The surface that this nanobody covers lies on an OmpA-like domain-containing protein from Shewanella. It comprises one side of a helix, the loop that follows it, and neighboring strand and loop residues.

Target sequence: MRILAVILMLMSVKSWANCDSNNDLGGISFDKNSSYFGKAASQVLDAILDPTAPGYLRLEFAINSNEGDEQLRQYNLWLAQRRIDRVREYLGNKGFAAPVVSLIRTAATDTSRNLQLVWCEESDSAPKSLVADR

Starting nanobody: QVQLVESGGGLVQAGGSLRLSCAASGSISNFFSYGWYRQAPGKQRELVAAITSRGRITYADSVKGRFTLSRDNAKNTVYLQMNSLKPEDTAVYYCNVLRRGQYWGQGTQVTVSS

Backbone model:
């Protein structure tokens, strides 16, 4: 019987344990009922294409939880995901090489239609407990 | 901590030129972008020009061909050469470094009179 020690190496996923800080890189705005963004937003995305430290990009979008009936809430969730997908596609086509994760959250009064860009820089030191330090 | 010191703003007639400087404290070799934003009264802050650590330069369409961004690595300084200035270029100009978050200078006023 061979010992299956390989699984222990997968349990130390660095990106989860080594995120020391959330760094606000700004954001981009969308027009009502659109998942497309213009040249001003693409210029903001172009400014972040060349990360030189280890880390990952988090795309954050808020939808208004107090709007309308269930059909409208489902539409807004679908649109938020389409907006995220457009940004992921743009970054991929431009050669952005760092990992990208996304988060859609609900906010009672947020109508900004703003996608926030957050950089989580990976520490070059030993990993810390994410919960205990914050 | 990164501190940014801007200089070079002022009052100029339309068609004139100004050169803005922004010096960063310490080494900033690991940045996403380094450059300039501006904010006119009642408007949102907008990108003017920025350079990435690998030398990619982006300009706003409204300034392309008139403004030139350059970087002096030895001095940790970026320069914005602004030519053919127009009244609509009137704004507070902010130096920005995008690294472990956003670092901003205090702003320097540029006023272009007709």
């Amino acid at each position: 019987m061979r010992i299956l020690a390989v699984i222990l190496m997968l349990m130390s996923v660095k990106s989860w344990a080594n995120c020391d800080s959330n760094n606000d890189l700004g954001g981009i705005s969308f027009d009502k009922n659109s998942s497309y963004f213009g040249k001003a937003a693409s210029q903001v995305l172009d400014a972040i294409l060349d990360p030189t430290a280890p880390g990952y990009l988090r795309l954050e979008f808020a939808i208004n939880s107090n709007e309308g009936d269930e059909q409208l809430r489902q539409y807004n969730l679908w649109l938020a995901q389409r907006r995220i997908d457009r940004v992921r596609e743009y970054l991929g086509n431009k050669g952005f090489a760092a990992p990208v994760v996304s988060l859609i959250r609900t906010a009672a009064t947020d109508t900004s239609r703003n996608l926030q860009l957050v950089w989580c820089e990976e520490s070059d030191s030993a990993p810390k407990s994410l919960v205990a330090d914050r | 901590q990164v501190q940014l010191v801007e200089s070079g703003g002022g009052l100029v007639q339309a068609g004139g030129s100004l050169r803005l400087s922004c010096a960063a404290s310490g080494s900033i070799s690991n940045f996403f972008s380094y450059g300039w934003y501006r904010q006119a009264p009642g408007k949102q802050r907008e990108l003017v020009a920025a350079i990435t650590s690998r030398g990619r330069i982006t300009y706003a369409d409204s300034v392309k061909g008139r403004f030139t961004l350059s970087r002096d690595n030895a001095k940790n300084t970026v320069y914005l050469q602004m030519n053919s200035l127009k009244p609509e270029d009137t704004a507070v100009y902010y130096c920005n470094v995008l690294r472990r978050g956003q670092y901003w200078g205090q702003g320097t006023q540029v006023t272009v009179s007709s």

Numbering is sequential along each chain, with no antibody scheme applied. All structures, and all judgments of whether a change strengthens, weakens or maintains binding, come from computation rather than measurement. Each variant is compared with its parent, the best design so far.

## Variant 1: R54L

In CDR2, R54 rests against the target's D50 without forming a salt bridge. With leucine there, the nanobody is predicted to bind better. L54 lies against both D50 and T52 of the target, and the binder's N30 gains packing against that threonine. A compact, nonpolar side chain probably fits this loop more closely. This variant becomes the parent.

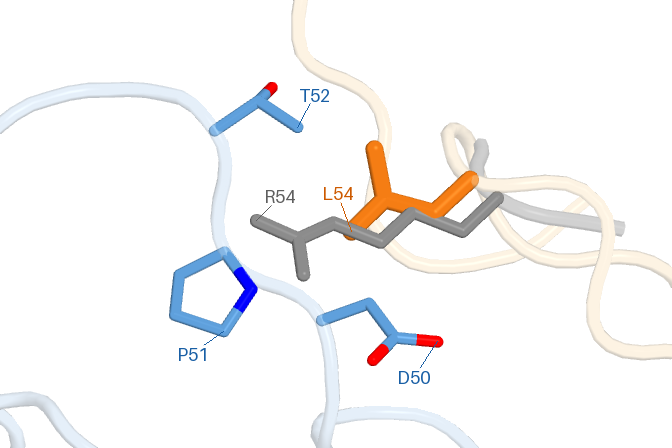
R54L beside target D50, P51 and T52, with the old side chain gray, the new one orange and target residues blue. Throughout, dashed lines are the polar contacts of just the one model drawn; the discussion ignores those that don't recur across predictions.

## Variant 2: F32V

F32 in CDR1 nestles among the target's L25, I48, P51 and W119. The calculation strongly disfavors valine and finds no reliable bound arrangement. Valine is presumably too short to fill this hydrophobic patch, and F32 stays.

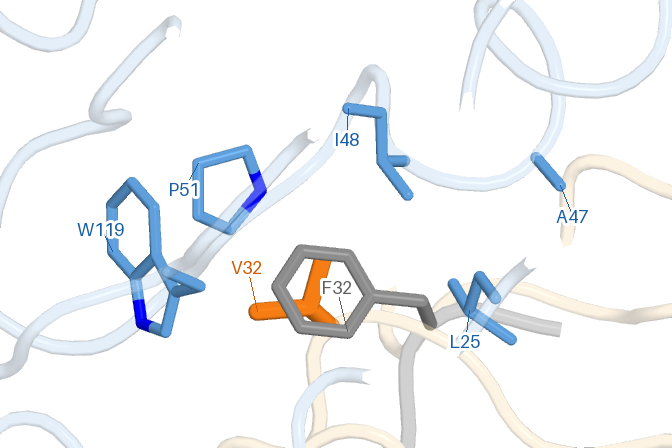
F32V with target L25, A47, I48, P51 and W119.

## Variant 3: L54P, R56Q, R100K

The binder's L54 touches target D50 and T52, R56 contacts L49 and pairs with D50, and R100 pairs with E121. Changing all three brings a large predicted loss, and the complex cannot be modelled with confidence. Proline may distort CDR2 and glutamine cannot form a salt bridge, but the effects are inseparable. The parent stands.

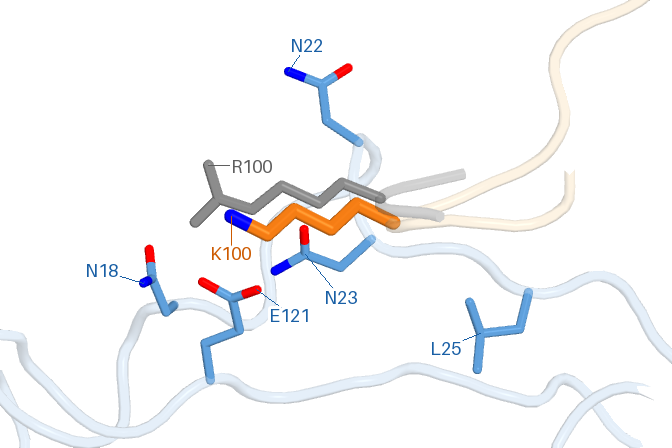
R100K, laid onto the parent's pose, with target N18, N22, N23, L25 and E121.

## Variant 4: R100P

Here the only change is to CDR3's R100, the salt-bridge partner of target E121. The variant is predicted to bind worse and is dropped. Proline touches target N23, W119 and E121, and hydrogen bonds appear elsewhere, but the binder's N30 and L54 lose packing against the target's T52–A53 loop. That shift may matter more than the missing charge.

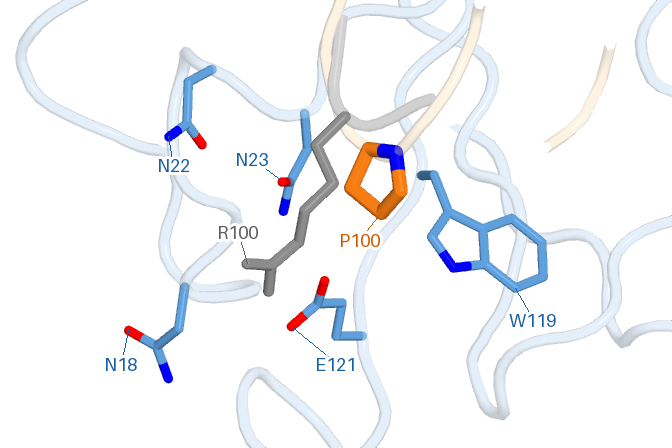
R100P with target N18, N22, N23, W119 and E121.

## Variant 5: T52E, S53N, L98M

The binder's own T52 hydrogen-bonds to target D50, while S53 grazes target T52 and L98 leans on target L25. Together the changes are heavily disfavored by the calculation, leaving no trustworthy pose. Repulsion between the new glutamate and D50 is plausible, though not tested alone. None is kept.

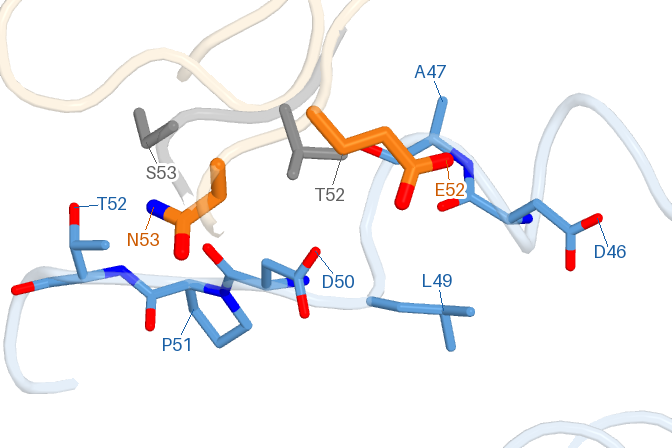
T52E and S53N, laid onto the parent's pose, with target D46, A47, L49, D50, P51 and T52.

## Variant 6: L98V, R99L, G101H

Within CDR3, L98 contacts target L25, R99 only brushes it, and G101 makes a backbone hydrogen bond with target N22. A large predicted loss follows, with the binding mode uncertain, so the parent remains. Histidine might crowd the close backbone approach that glycine allows, but no single change can be blamed.

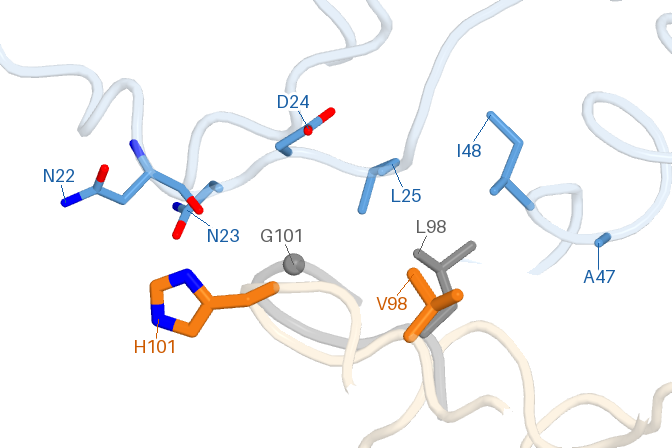
G101H and L98V with target N22, N23, D24, L25, A47 and I48.

## Variant 7: R56K

R56 lies along the target's L49 and forms a salt bridge with D50. Although lysine keeps the charge, it is predicted to bind far worse and yields no dependable complex. Arginine's reach and its broad, hydrogen-bonding guanidinium group probably both matter. R56 is retained.

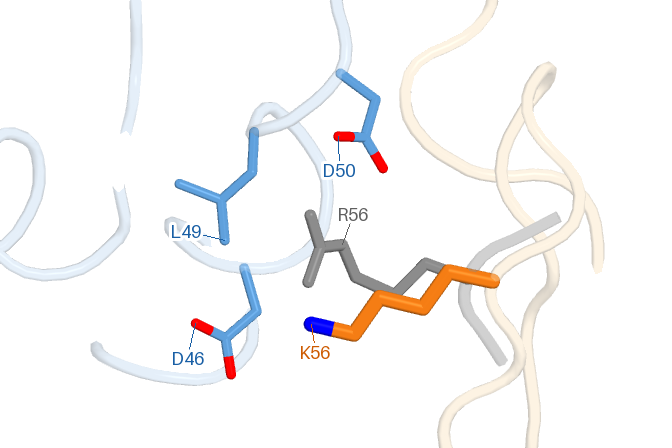
R56K, laid onto the parent's pose, with target D46, L49 and D50.

## Variant 8: S33R

S33 in CDR1 sits against A47 of the target helix. Arginine gives a large predicted loss and is discarded. It still touches A47, so the contacts offer no explanation, though a long, charged side chain may be awkward beside this small nonpolar residue.

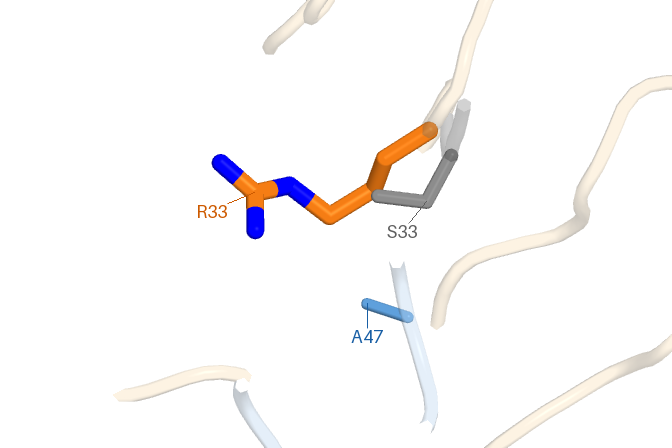
S33R with target A47.

## Variant 9: L98K

Lysine replaces L98, the CDR3 residue resting on target L25. Predicted binding is about the same. K98 keeps that contact, probably through its aliphatic stem, and hydrogen-bonds to the L25 backbone. Other binder residues gain contacts with the target helix, while N30 loses target A53. With no net gain, leucine stays.

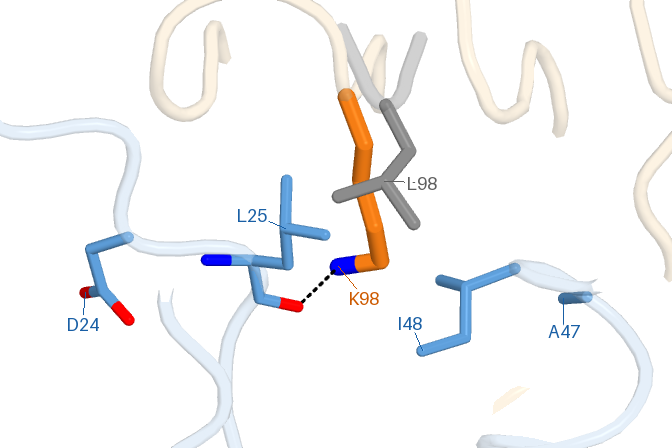
L98K with target D24, L25, A47 and I48.

## Variant 10: S33Q

The binder's S33, next to target A47, now becomes glutamine. This variant is favored by the calculation and becomes the parent. Q33 has the same partner, so the contacts do not account for the gain. Being neutral and shorter than arginine may make it easier to accommodate.

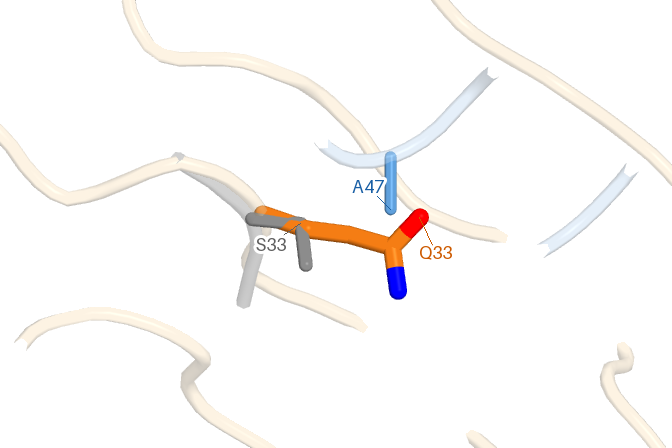
S33Q with target A47.

## Variant 11: L98F

An aromatic ring replaces L98 where it meets target L25. The result is a large predicted loss, without a credible docked structure, and the change is dropped. Since flexible lysine is tolerated, the ring's rigid bulk is the likely difficulty.

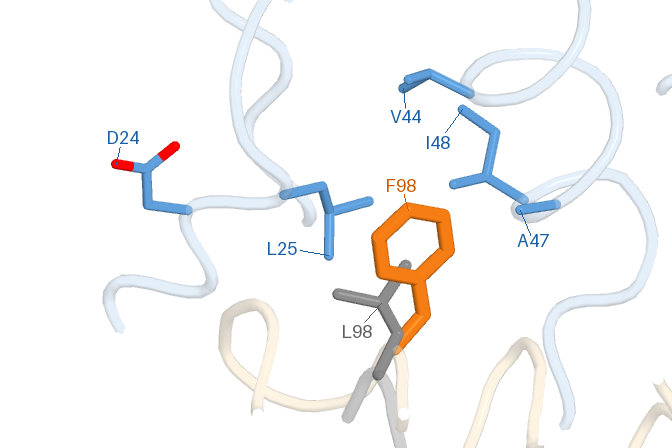
L98F with target D24, L25, V44, A47 and I48.

## Variant 12: S29Q, S53G, R99L

These binder positions are peripheral: S29 has no lasting target contact, S53 skims D50 and T52, and R99 skims N23 and L25. The combination is predicted to bind better and becomes the parent. The new residues also make little or no contact, and two salt bridges disappear, from binder D61 to target K39 and binder R100 to target E121. Altered loop shape might explain the gain, but no one change can take the credit.

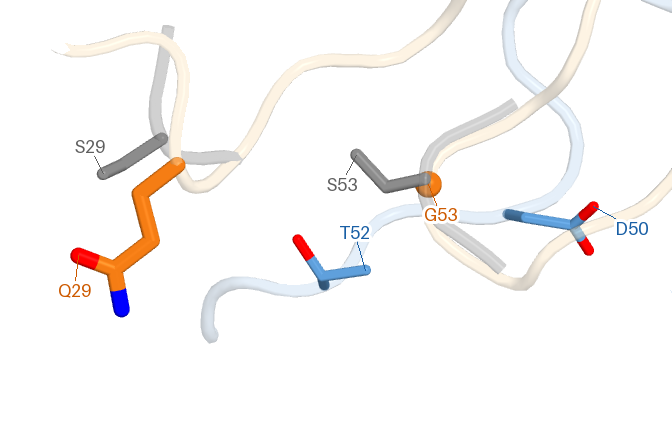
S53G and S29Q with target D50 and T52.

## Variant 13: N30V

N30 in CDR1 hydrogen-bonds to the target's T52 and touches A53. Valine is strongly disfavored by the calculation. It hardly reaches T52 and has no polar group to replace the hydrogen bond, which probably explains the loss. Binder R100 regains its salt bridge with E121, but that does not compensate, and N30 stays.

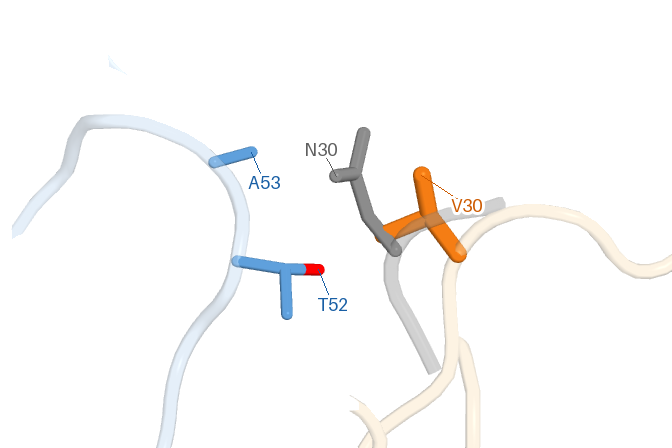
N30V with target T52 and A53.

## Variant 14: Q33S

The binder's Q33, against target A47, reverts to serine. Predicted binding is essentially unchanged, as is the contact. Glutamine's earlier advantage may therefore depend on the surrounding sequence. The parent keeps Q33.

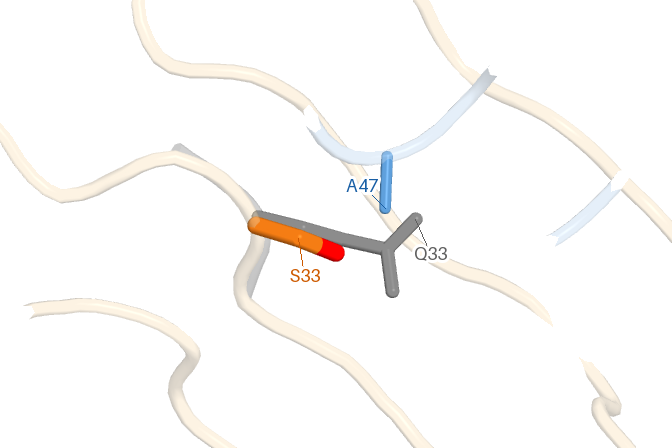
Q33S with target A47.

## Variant 15: L54Y

Tyrosine replaces the binder's L54, which covers target D50 and T52. This variant is predicted to bind much worse and is set aside. Y54 touches the same residues and R100 again pairs with target E121, but binder G101 loses its backbone hydrogen bond to target D24. The larger ring may tilt the nanobody, disturbing CDR3.

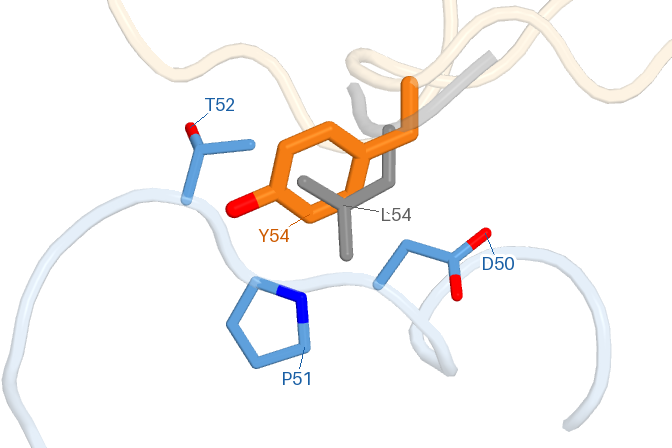
L54Y with target D50, P51 and T52.

## What the target wants

The best design is variant 12, carrying S29Q, S33Q, S53G, R54L and R99L. Its interface is modelled confidently, and it is predicted to bind far better than the starting nanobody.

Final sequence: QVQLVESGGGLVQAGGSLRLSCAASGSIQNFFQYGWYRQAPGKQRELVAAITGLGRITYADSVKGRFTLSRDNAKNTVYLQMNSLKPEDTAVYYCNVLLRGQYWGQGTQVTVSS

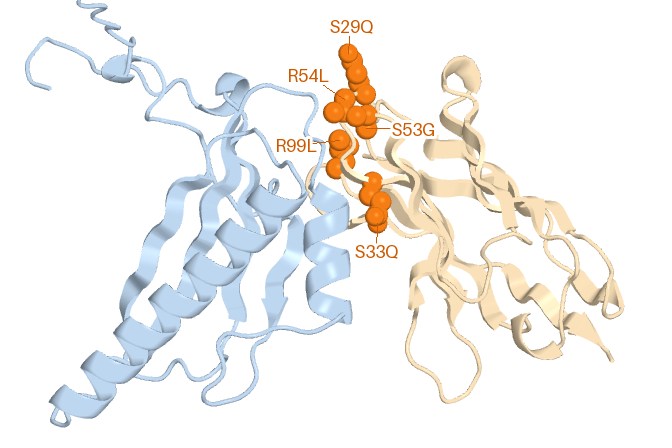
The final complex, with the target pale blue, the binder pale orange and side chains that differ from the start as orange spheres.

The predictions favor a large hydrophobic residue at binder position 32, with phenylalanine filling the patch of target L25, I48, P51 and W119. Along the target's D50–A53 loop, they favor asparagine at 30 for hydrogen bonding, leucine at 54 for packing and arginine at 56 for pairing with D50. The binder's T52 and G101 also supply hydrogen bonds, though neither is tested alone.

Position 33 accepts neutral serine or glutamine beside target A47, and position 98 accepts leucine or lysine against target L25. The salt bridges to target K39 and E121 appear dispensable. The calculations argue against valine at 30 or 32, arginine at 33, lysine at 56, proline at 100, and bulky rings at 54 or 98.